The surface this nanobody covers is a short, alanine-rich helix and the aromatic strand beside it, bordered by loops that carry several acidic side chains. It belongs to a nonstructural protein from Microviridae sp. All structures and outcomes described here come from computation, and none from experiment.

The target sequence is: MKHQVLSVYDSKAKAFAQPFFTANREIALRAFAAAVNDRELLVGKFPQDYTLYLLGEFDDELGGINMLPQPENLGLAANFKTE

The starting nanobody is: QVQLVETGGGLVQPGGSLKLSCAASGSTFSYLINGWYRQAPGKQRELVATMISASSTYSEDSVKGRFTISRDNAKNTVYLQMNSLKPEDTAVYYCNALDLRDDFGNYWGQGTQVTVSS

Predicted structure:
């Protein structure tokens, strides 16, 4: 199975968080939206500071990571707020 | 750390039903995004169903209308109701959790065997 490899960039820390994995891009977008709309999470408290990126894919049969030439911006956390 | 334990697998005849259970511990259950995956012999693991919220679920086309994901927050348990089972559904079924409170940490159970055979 090929997993999508994602990370959240913190513009104040100027750093990417520990990467995480989802089966497809749609799950990643929905999970990030859920986290952004949670008042107890940092991405929800400061949505202007956090951006979701797609980094590449991980093949769990071959153990290979295929990185994108550069991270793909999937959206600023503020864009996922529903209010 | 999230721990996941699957139960409910077994041998069933075609057309039969099974209900898989996945007990979760080690995190706040309401912050888990749960999914069910399966791996048939000689095939890659594939997504079967995922539950992002109580009203937001997804199922693969091959199981749509036959398999239903649900959860019981009081029991910290995720279910997969499998109806109208076919030999093609024979696989090891894995529970998965994505933990929103652990920087989207991804956790897997050990799997439970489902065999559909006459």
């Amino acid at each position: 199975m090929k997993h999508q490899v994602l990370s959240v960039y913190d513009s104040k820390a100027k750093a990417f968080a520990q990467p995480f994995f989802t089966a497809n891009r749609e799950i990643a977008l929905r999970a990030f939206a859920a986290a952004v709309n949670d008042r107890e999470l940092l991405v929800g408290k400061f949505p202007q500071d956090y951006t979701l990126y797609l980094l590449g894919e991980f093949d769990d049969e071959l153990g290979g990571i295929n990185m994108l030439p550069q991270p793909e911006n999937l959206g600023l956390a503020a864009n996922f707020k529903t209010e | 750390q999230v721990q996941l334990v699957e139960t409910g697998g077994g041998l069933v005849q075609p057309g039969g039903s099974l209900k898989l259970s996945c007990a979760a511990s080690g995190s706040t259950f309401s912050y888990l995004i749960n999914g069910w995956y399966r791996q048939a012999p000689g095939k890659q693991r594939e997504l079967v169903a995922t539950m992002i919220s109580a009203s937001s679920t997804y199922s693969e086309d091959s199981v749509k209308g036959r398999f239903t994901i649900s959860r019981d927050n009081a029991k910290n348990t995720v279910y997969l109701q499998m109806n109208s089972l076919k030999p093609e559904d024979t696989a090891v079924y894995y529970c998965n959790a994505l933990d929103l409170r652990d920087d989207f940490g991804n956790y897997w159970g050990q799997g439970t065997q489902v065999t559909v055979s006459s």

Numbering runs sequentially along each chain, not by an antibody scheme. At the start, binder Ile33 in CDR1, Ile52 in CDR2, and Leu100 and Phe104 in CDR3 lie against the target helix, between Arg30 and Ala35. Binder Asn106 reaches the strand, and Arg101 forms a salt bridge with target Glu40. Framework residues Tyr37, Gln44 and Arg45 extend the footprint to target Met1, Ala23 and Glu61.

The first mutant is p.Phe104Tyr, at a CDR3 ring that rests against target Phe20, Ala31, Phe32 and Ala35. Predicted affinity decreases, and the starting design stays. The mutant cannot be placed reliably on the target, but a plausible reason is that the added hydroxyl would sit among nonpolar groups, giving up water without gaining a partner.

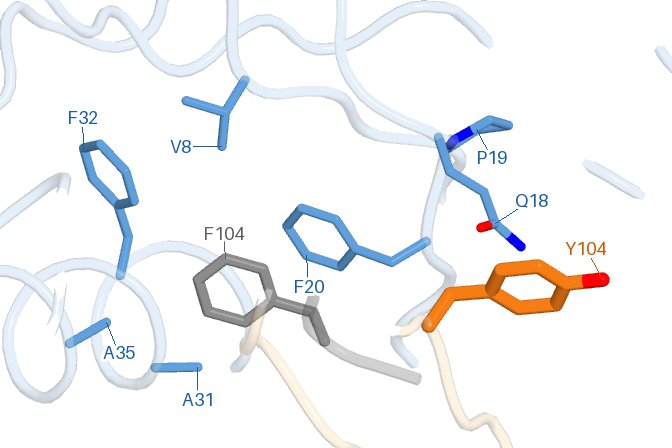
The p.Phe104Tyr mutant is laid onto the earlier pose near target Phe20, Ala31, Phe32 and Ala35, with the old side chain gray, the new one orange and target residues blue. Here and below, any dashes link polar atoms that lie close in one sampled model; the text goes by what most predictions agree on, which may be fewer bonds.

The next mutant combines p.Thr50Trp, p.Leu100Glu, p.Phe104Leu and p.Asn106Tyr. Binder Thr50 grazes target Ile27, Leu100 covers Ala31 and Ala34, Phe104 occupies its nonpolar site, and Asn106 hydrogen-bonds to the backbone of Phe21. This is a poorer predicted binder and is dropped. No dependable pose emerges. A charge facing alanines and the loss of the aromatic ring are both suspects, though the substitutions cannot be separated.

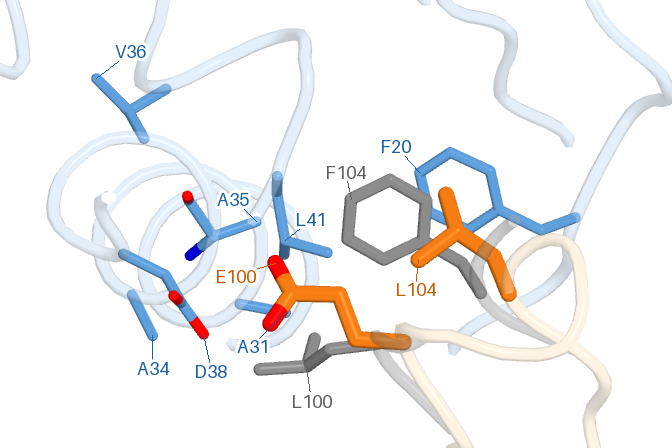
Substitutions p.Phe104Leu and p.Leu100Glu are overlaid on the earlier pose beside target Phe20, Ala31, Ala34 and Ala35.

In CDR2, p.Ile52Phe replaces a side chain that leans on target Arg30. The modelled interaction gets stronger, and this becomes the best design so far. Phe52 touches target Ile27 as well as Arg30, so the broader ring probably helps by spanning a turn of the helix. Elsewhere, binder Ser56 gains a hydrogen bond to Arg30, while Leu47 and Leu98 meet target Ala23 and Phe20, respectively.

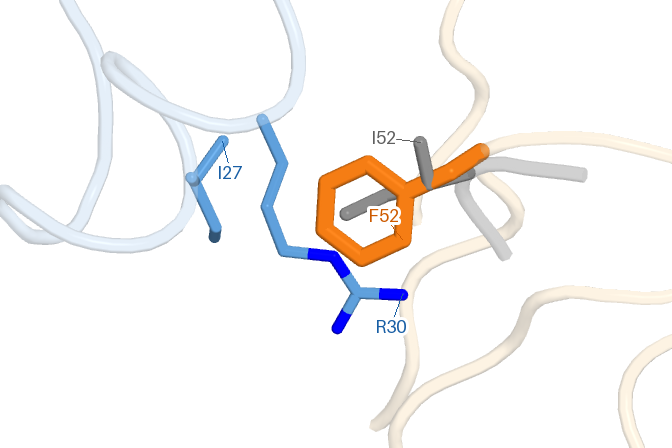
Substitution p.Ile52Phe is shown with target Ile27 and Arg30.

With p.Asn106Gln, the CDR3 amide that touches target Phe21 and bonds to its backbone grows by one methylene. Predicted affinity is essentially unchanged, so Asn106 stays. Glutamine makes the same backbone bond, which probably explains the tolerance. Binder Arg101 gains contacts, including a salt bridge to target Asp38, while Leu98 and Leu100 lose some packing.

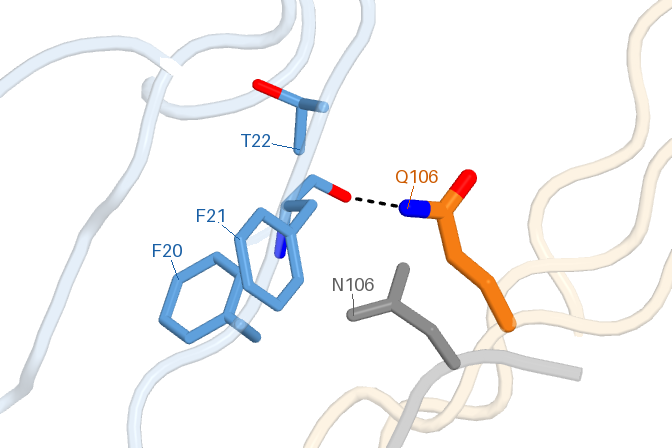
Substitution p.Asn106Gln appears beside target Phe20, Phe21 and Thr22.

Next, p.Arg101Gln removes the charge from a CDR3 residue that, in the best design so far, only brushes target Leu41. It is predicted to impair binding severely, and arginine is kept. The mutant has no reliable pose, and so light a contact does not explain the loss. Arginine does pair with target Glu40 or Asp38 in other models, which suggests that attraction to this acidic loop matters.

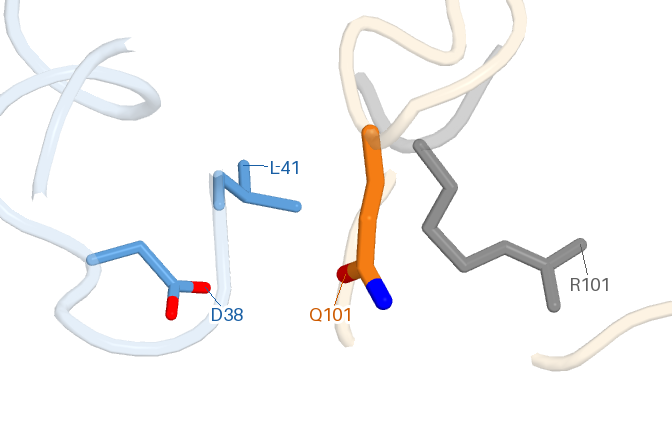
Substitution p.Arg101Gln is placed on the earlier pose near target Asp38 and Leu41.

The pair p.Asp102Arg and p.Gly105Ala alters CDR3 residues with no persistent target contact. Predicted affinity increases, and both are carried forward. Neither new side chain settles on the target, but binder Arg101 now forms salt bridges with target Asp38 and Glu40, while Leu47, Leu98 and Leu100 lose some packing. The benefit is presumably indirect: a more positive loop may suit the acidic surface, or alanine may restrict the backbone.

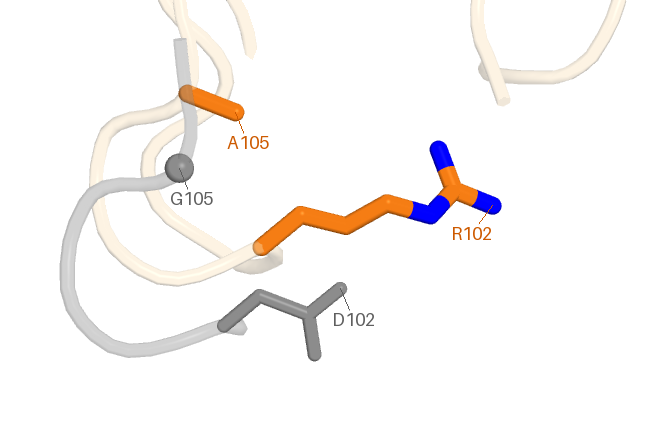
Substitutions p.Asp102Arg and p.Gly105Ala are shown with no target residue close enough to draw.

Another CDR3 mutant joins p.Asp103Leu to p.Asn106Gln. Binder Asp103 hardly reaches target Phe20, and Asn106 holds its bond to the Phe21 backbone. The result is a better predicted binder, and both substitutions are adopted. Leu103 nestles against target Ala17 and Tyr50, and Gln106 keeps the backbone bond while lying against Phe21. Among other adjustments, binder Tyr31 reaches target Leu41, and Leu100 leaves Ala31 and Ala34. Since Gln106 alone made little difference earlier, the new hydrophobic contact at 103 is the likelier cause.

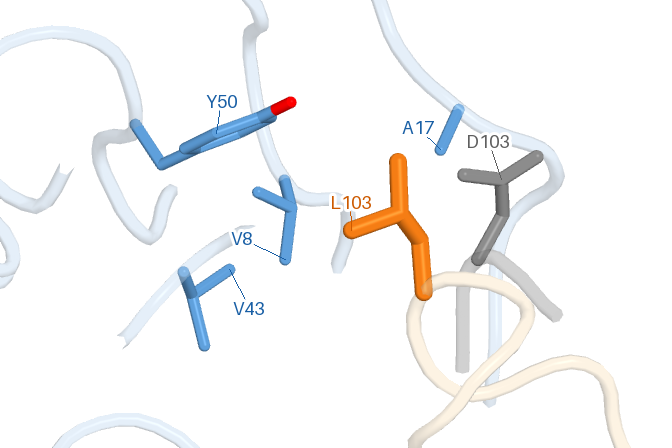
Substitution p.Asp103Leu is shown near target Val8, Ala17, Val43 and Tyr50, with the old binder laid onto the new pose.

Then p.Thr50Ser, p.Phe52Leu, p.Leu98Ala and p.Leu103Lys come together. Binder Thr50 skims target Ile27, Phe52 covers Ile27, Arg30 and Ala31, Leu98 meets Phe20, and Leu103 contacts Ala17 and Tyr50. The modelled interaction gets much weaker, and the set is discarded. The complex cannot be modelled with confidence. Shrinking several side chains while putting a charge on a nonpolar patch probably removes too much hydrophobic contact.

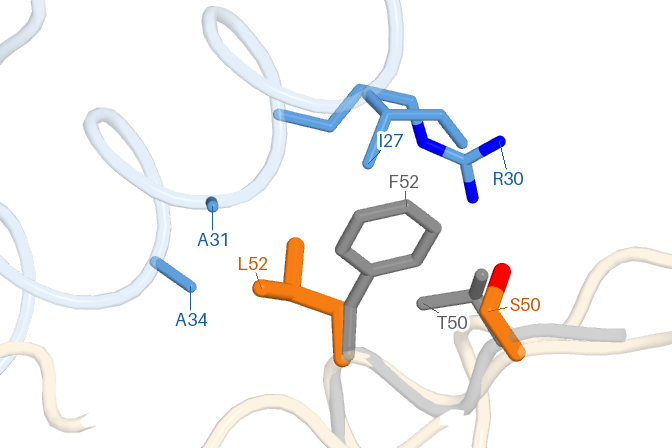
Substitutions p.Phe52Leu and p.Thr50Ser are superposed on the earlier pose by target Ile27, Arg30, Ala31 and Ala34.

The substitutions p.Tyr58Trp and p.Arg101Tyr change a CDR2 ring resting on target Ile27 and the arginine now lying against Leu41. Together they are predicted to be harmful, and neither is kept. Tyr101 still contacts Leu41, but Trp58 merely grazes Arg30, and binder Phe52 loses target Ala31. Poorer packing on the helix, the missing positive charge, or both could be responsible.

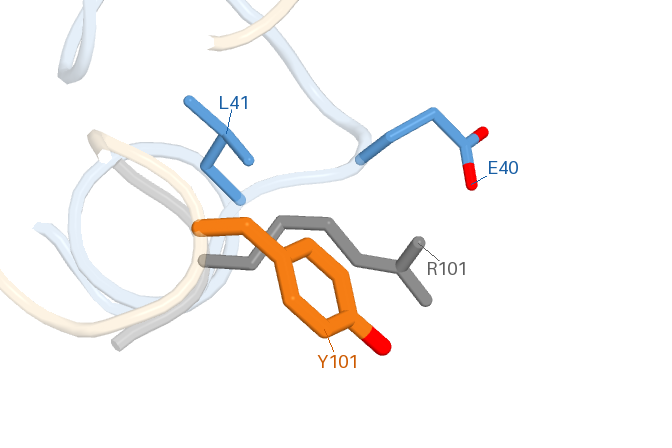
Substitution p.Arg101Tyr is drawn with target Glu40 and Leu41.

In CDR3, p.Leu100Tyr puts a ring in place of a leucine that touches target Ala35 and Leu41. Predicted affinity decreases, so leucine remains. Tyr100 reaches Ala34 and Asp38 as well, but the pose shifts. Despite some gains elsewhere, binder Tyr31 loses target Leu41, Leu47 loses Ala23, and Gln44 loses its hydrogen bond to the Met1 backbone. The ring seems to fit only at the expense of the wider interface.

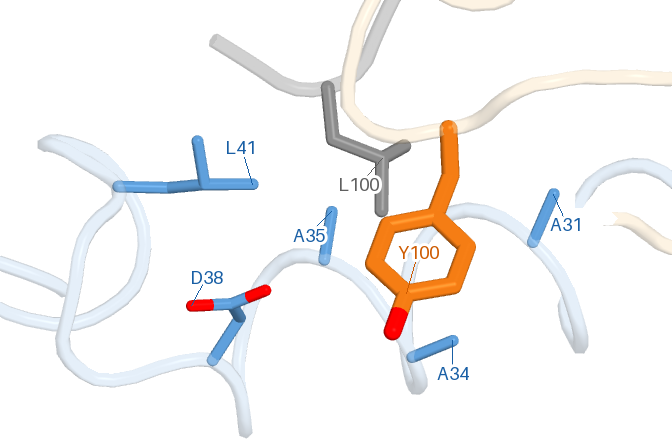
Substitution p.Leu100Tyr is seen among target Ala31, Ala34, Ala35, Asp38 and Leu41.

The same leucine, on target Ala35 and Leu41, is changed in p.Leu100Met. This is predicted to improve binding and gives the best design so far. Methionine keeps both contacts and adds Ala34, with nothing lost elsewhere. Its flexible, unbranched chain can probably follow the helix surface without displacing the nanobody.

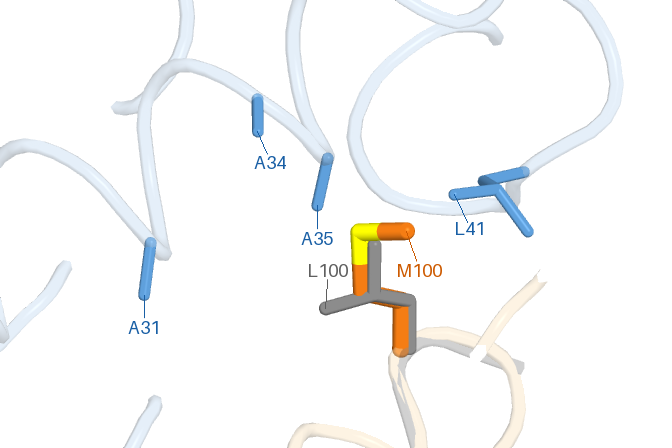
Substitution p.Leu100Met is shown against target Ala31, Ala34, Ala35 and Leu41.

The following mutant carries p.Thr50Arg, p.Phe52Gln, p.Tyr58Leu and p.Leu98Tyr. Binder Thr50, Phe52 and Tyr58 gather around target Ile27, with Phe52 also on Arg30 and Ala31, while Leu98 touches Phe20. It is a far poorer predicted binder and is set aside. With no trustworthy pose, blame is hard to assign, but the helix loses aromatic cover and a new positive charge may lie near target Arg30.

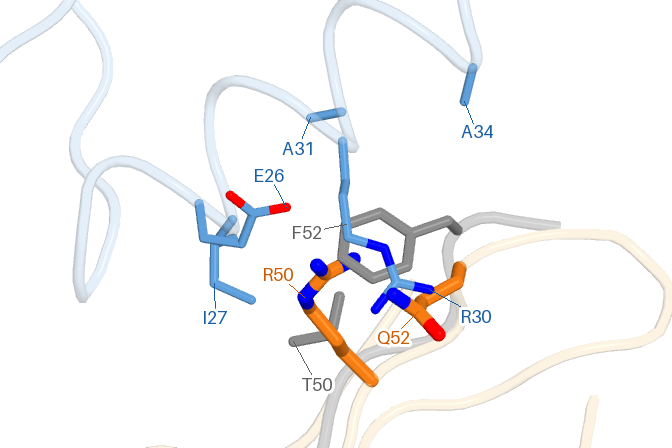
Substitutions p.Phe52Gln and p.Thr50Arg are laid onto the earlier pose near target Glu26, Ile27, Arg30 and Ala31.

In CDR1, p.Ile33Val trims a side chain that contacts target Ala31. The change is predicted to be harmless but brings no clear gain, and isoleucine stays. Valine still reaches Ala31, so the extra carbon appears dispensable.

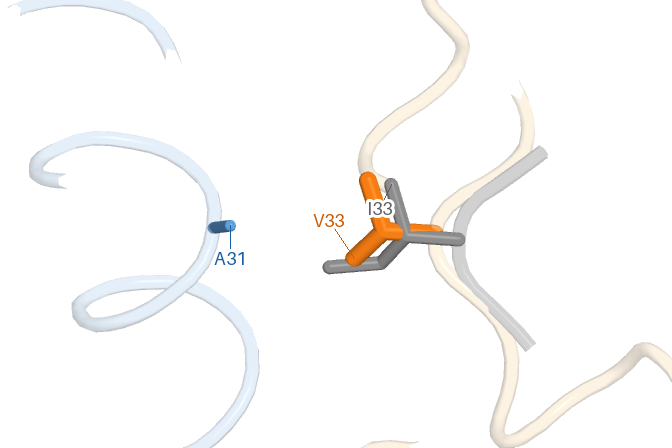
Substitution p.Ile33Val is pictured with target Ala31.

The substitution p.Ala54Asp adds a charge at a CDR2 position with no stable target contact. The modelled interaction gets weaker, and the mutant is not retained. Asp54 only skims target Arg30, while binder Leu47 and Tyr58 lose Ile27 and Phe52 loses Ala31. In this background, aspartate seems to disturb the neighbouring packing without earning a salt bridge.

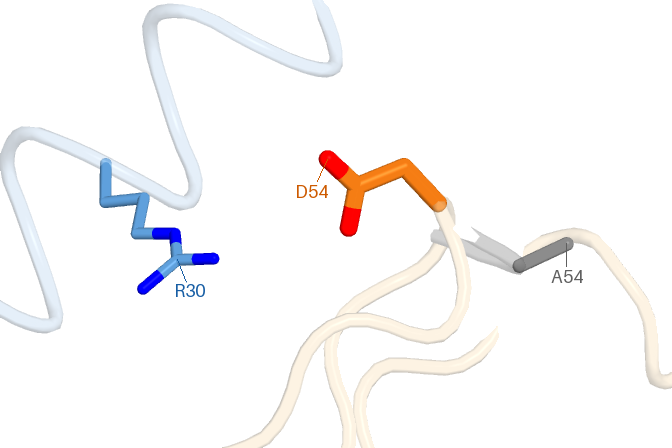
Substitution p.Ala54Asp is shown near target Arg30.

Both p.Ile33Val and p.Ala54Asp return alongside p.Phe29Leu and p.Met100Gly. Binder Phe29 and Ala54 have no regular partners on the target, Ile33 touches Ala31, and Met100 covers Ala34, Ala35 and Leu41. Predicted affinity increases, and all four enter the best design so far. Leu29 stays off the target, Val33 keeps Ala31, Gly100 scarcely touches Leu41, and Asp54 now rests on Ala34. Removing methionine may let CDR2 approach that part of the helix, but no single substitution can be credited. Aspartate was unfavourable alone, so its effect either depends on context or is outweighed.

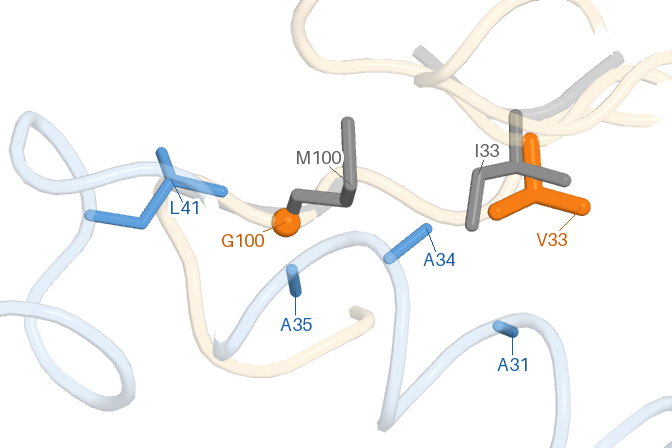
Substitutions p.Met100Gly and p.Ile33Val appear with target Ala31, Ala34, Ala35 and Leu41.

With p.Gly100Val, a side chain returns where glycine just brushes target Leu41. This is predicted to impair binding, and glycine is kept. Val100 contacts Ala35 and Leu41, but binder Tyr31 loses its hydrogen bond and packing with target Glu40. As with tyrosine here, local contact seems to be bought at a cost nearby, perhaps because a branched residue constrains the loop.

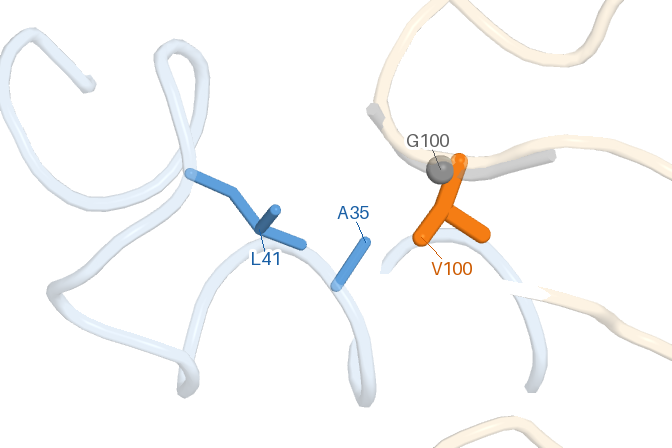
Substitution p.Gly100Val is drawn beside target Ala35 and Leu41.

The pair p.Gly100Tyr and p.Phe104Pro replaces that glycine near target Leu41 and the ring seated among Val8, Phe20, Ala31, Phe32 and Ala35. Predicted affinity decreases sharply, and both are rejected. No convincing pose is found. Proline would be expected to vacate the hydrophobic site and bend CDR3, though tyrosine at 100 was unfavourable earlier and may contribute.

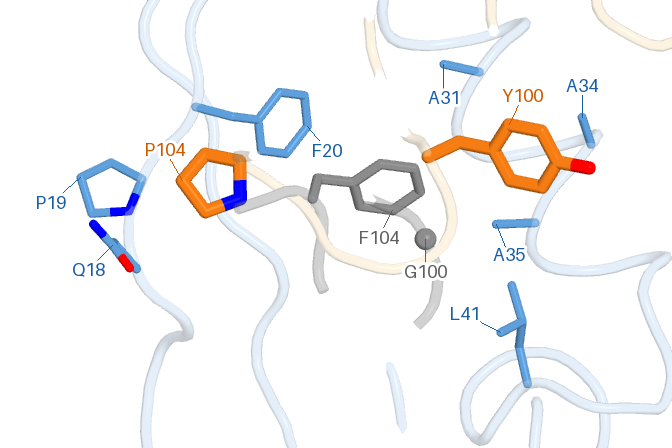
Substitutions p.Phe104Pro and p.Gly100Tyr are overlaid on the earlier pose near target Phe20, Ala31, Ala35 and Leu41.

In CDR2, p.Tyr58Phe removes the hydroxyl from the ring on target Ile27. The modelled interaction is about as strong as before, and tyrosine stays. Phe58 keeps the Ile27 contact, suggesting that the ring does the work.

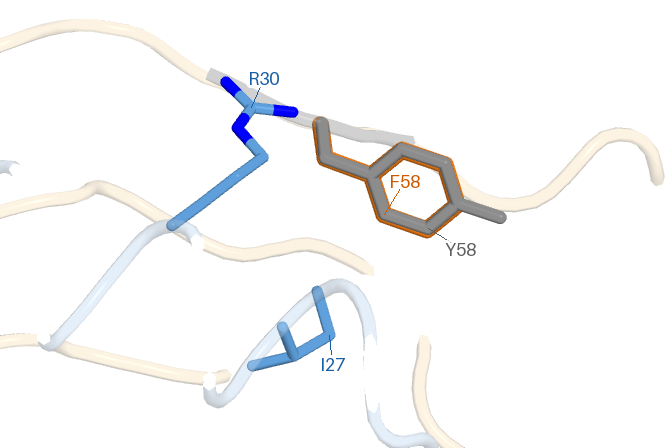
Substitution p.Tyr58Phe is shown with target Ile27 and Arg30.

The best design overall carries p.Phe29Leu, p.Ile33Val, p.Ile52Phe, p.Ala54Asp, p.Leu100Gly, p.Asp102Arg, p.Asp103Leu, p.Gly105Ala and p.Asn106Gln. It is a far better predicted binder than the starting nanobody, and its interface is modelled with confidence.

Its sequence is: QVQLVETGGGLVQPGGSLKLSCAASGSTLSYLVNGWYRQAPGKQRELVATMFSDSSTYSEDSVKGRFTISRDNAKNTVYLQMNSLKPEDTAVYYCNALDGRRLFAQYWGQGTQVTVSS

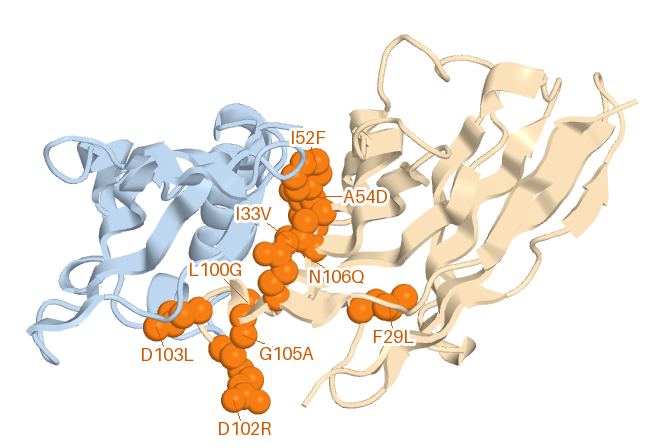
The whole final complex shows the target in pale blue and the binder in pale orange, with side chains that differ from the start as orange spheres.

Against this target, the predictions favor hydrophobic cover of the helix and its neighbouring strand. Binder position 104 does best with phenylalanine, lodged among target Val8, Phe20, Ala31, Phe32 and Ala35. Leucines flank it, with 98 on target Phe20 and 103 on Ala17 and Tyr50. Aromatic rings suit the patch around target Ile27: phenylalanine at binder position 52, and tyrosine or phenylalanine at 58. Valine or isoleucine serves at 33.

Around that core, the models prefer arginine at binder position 101, near target Asp38 and Glu40, and accept either amide at 106 for the bond to the Phe21 backbone. Hydrogen bonds from binder Tyr31 to target Glu40, from Ser56 and the Thr57 backbone to Arg30, and from Gln44 to Met1 and Glu61 complete the rim. Position 100 appears to need flexibility, from methionine or, with its accompanying substitutions, glycine. The predictions argue against tyrosine or valine there, a hydroxyl on Phe104, a neutral residue at 101, aspartate at 54 on its own, and combinations that shrink the hydrophobic side chains or make them polar.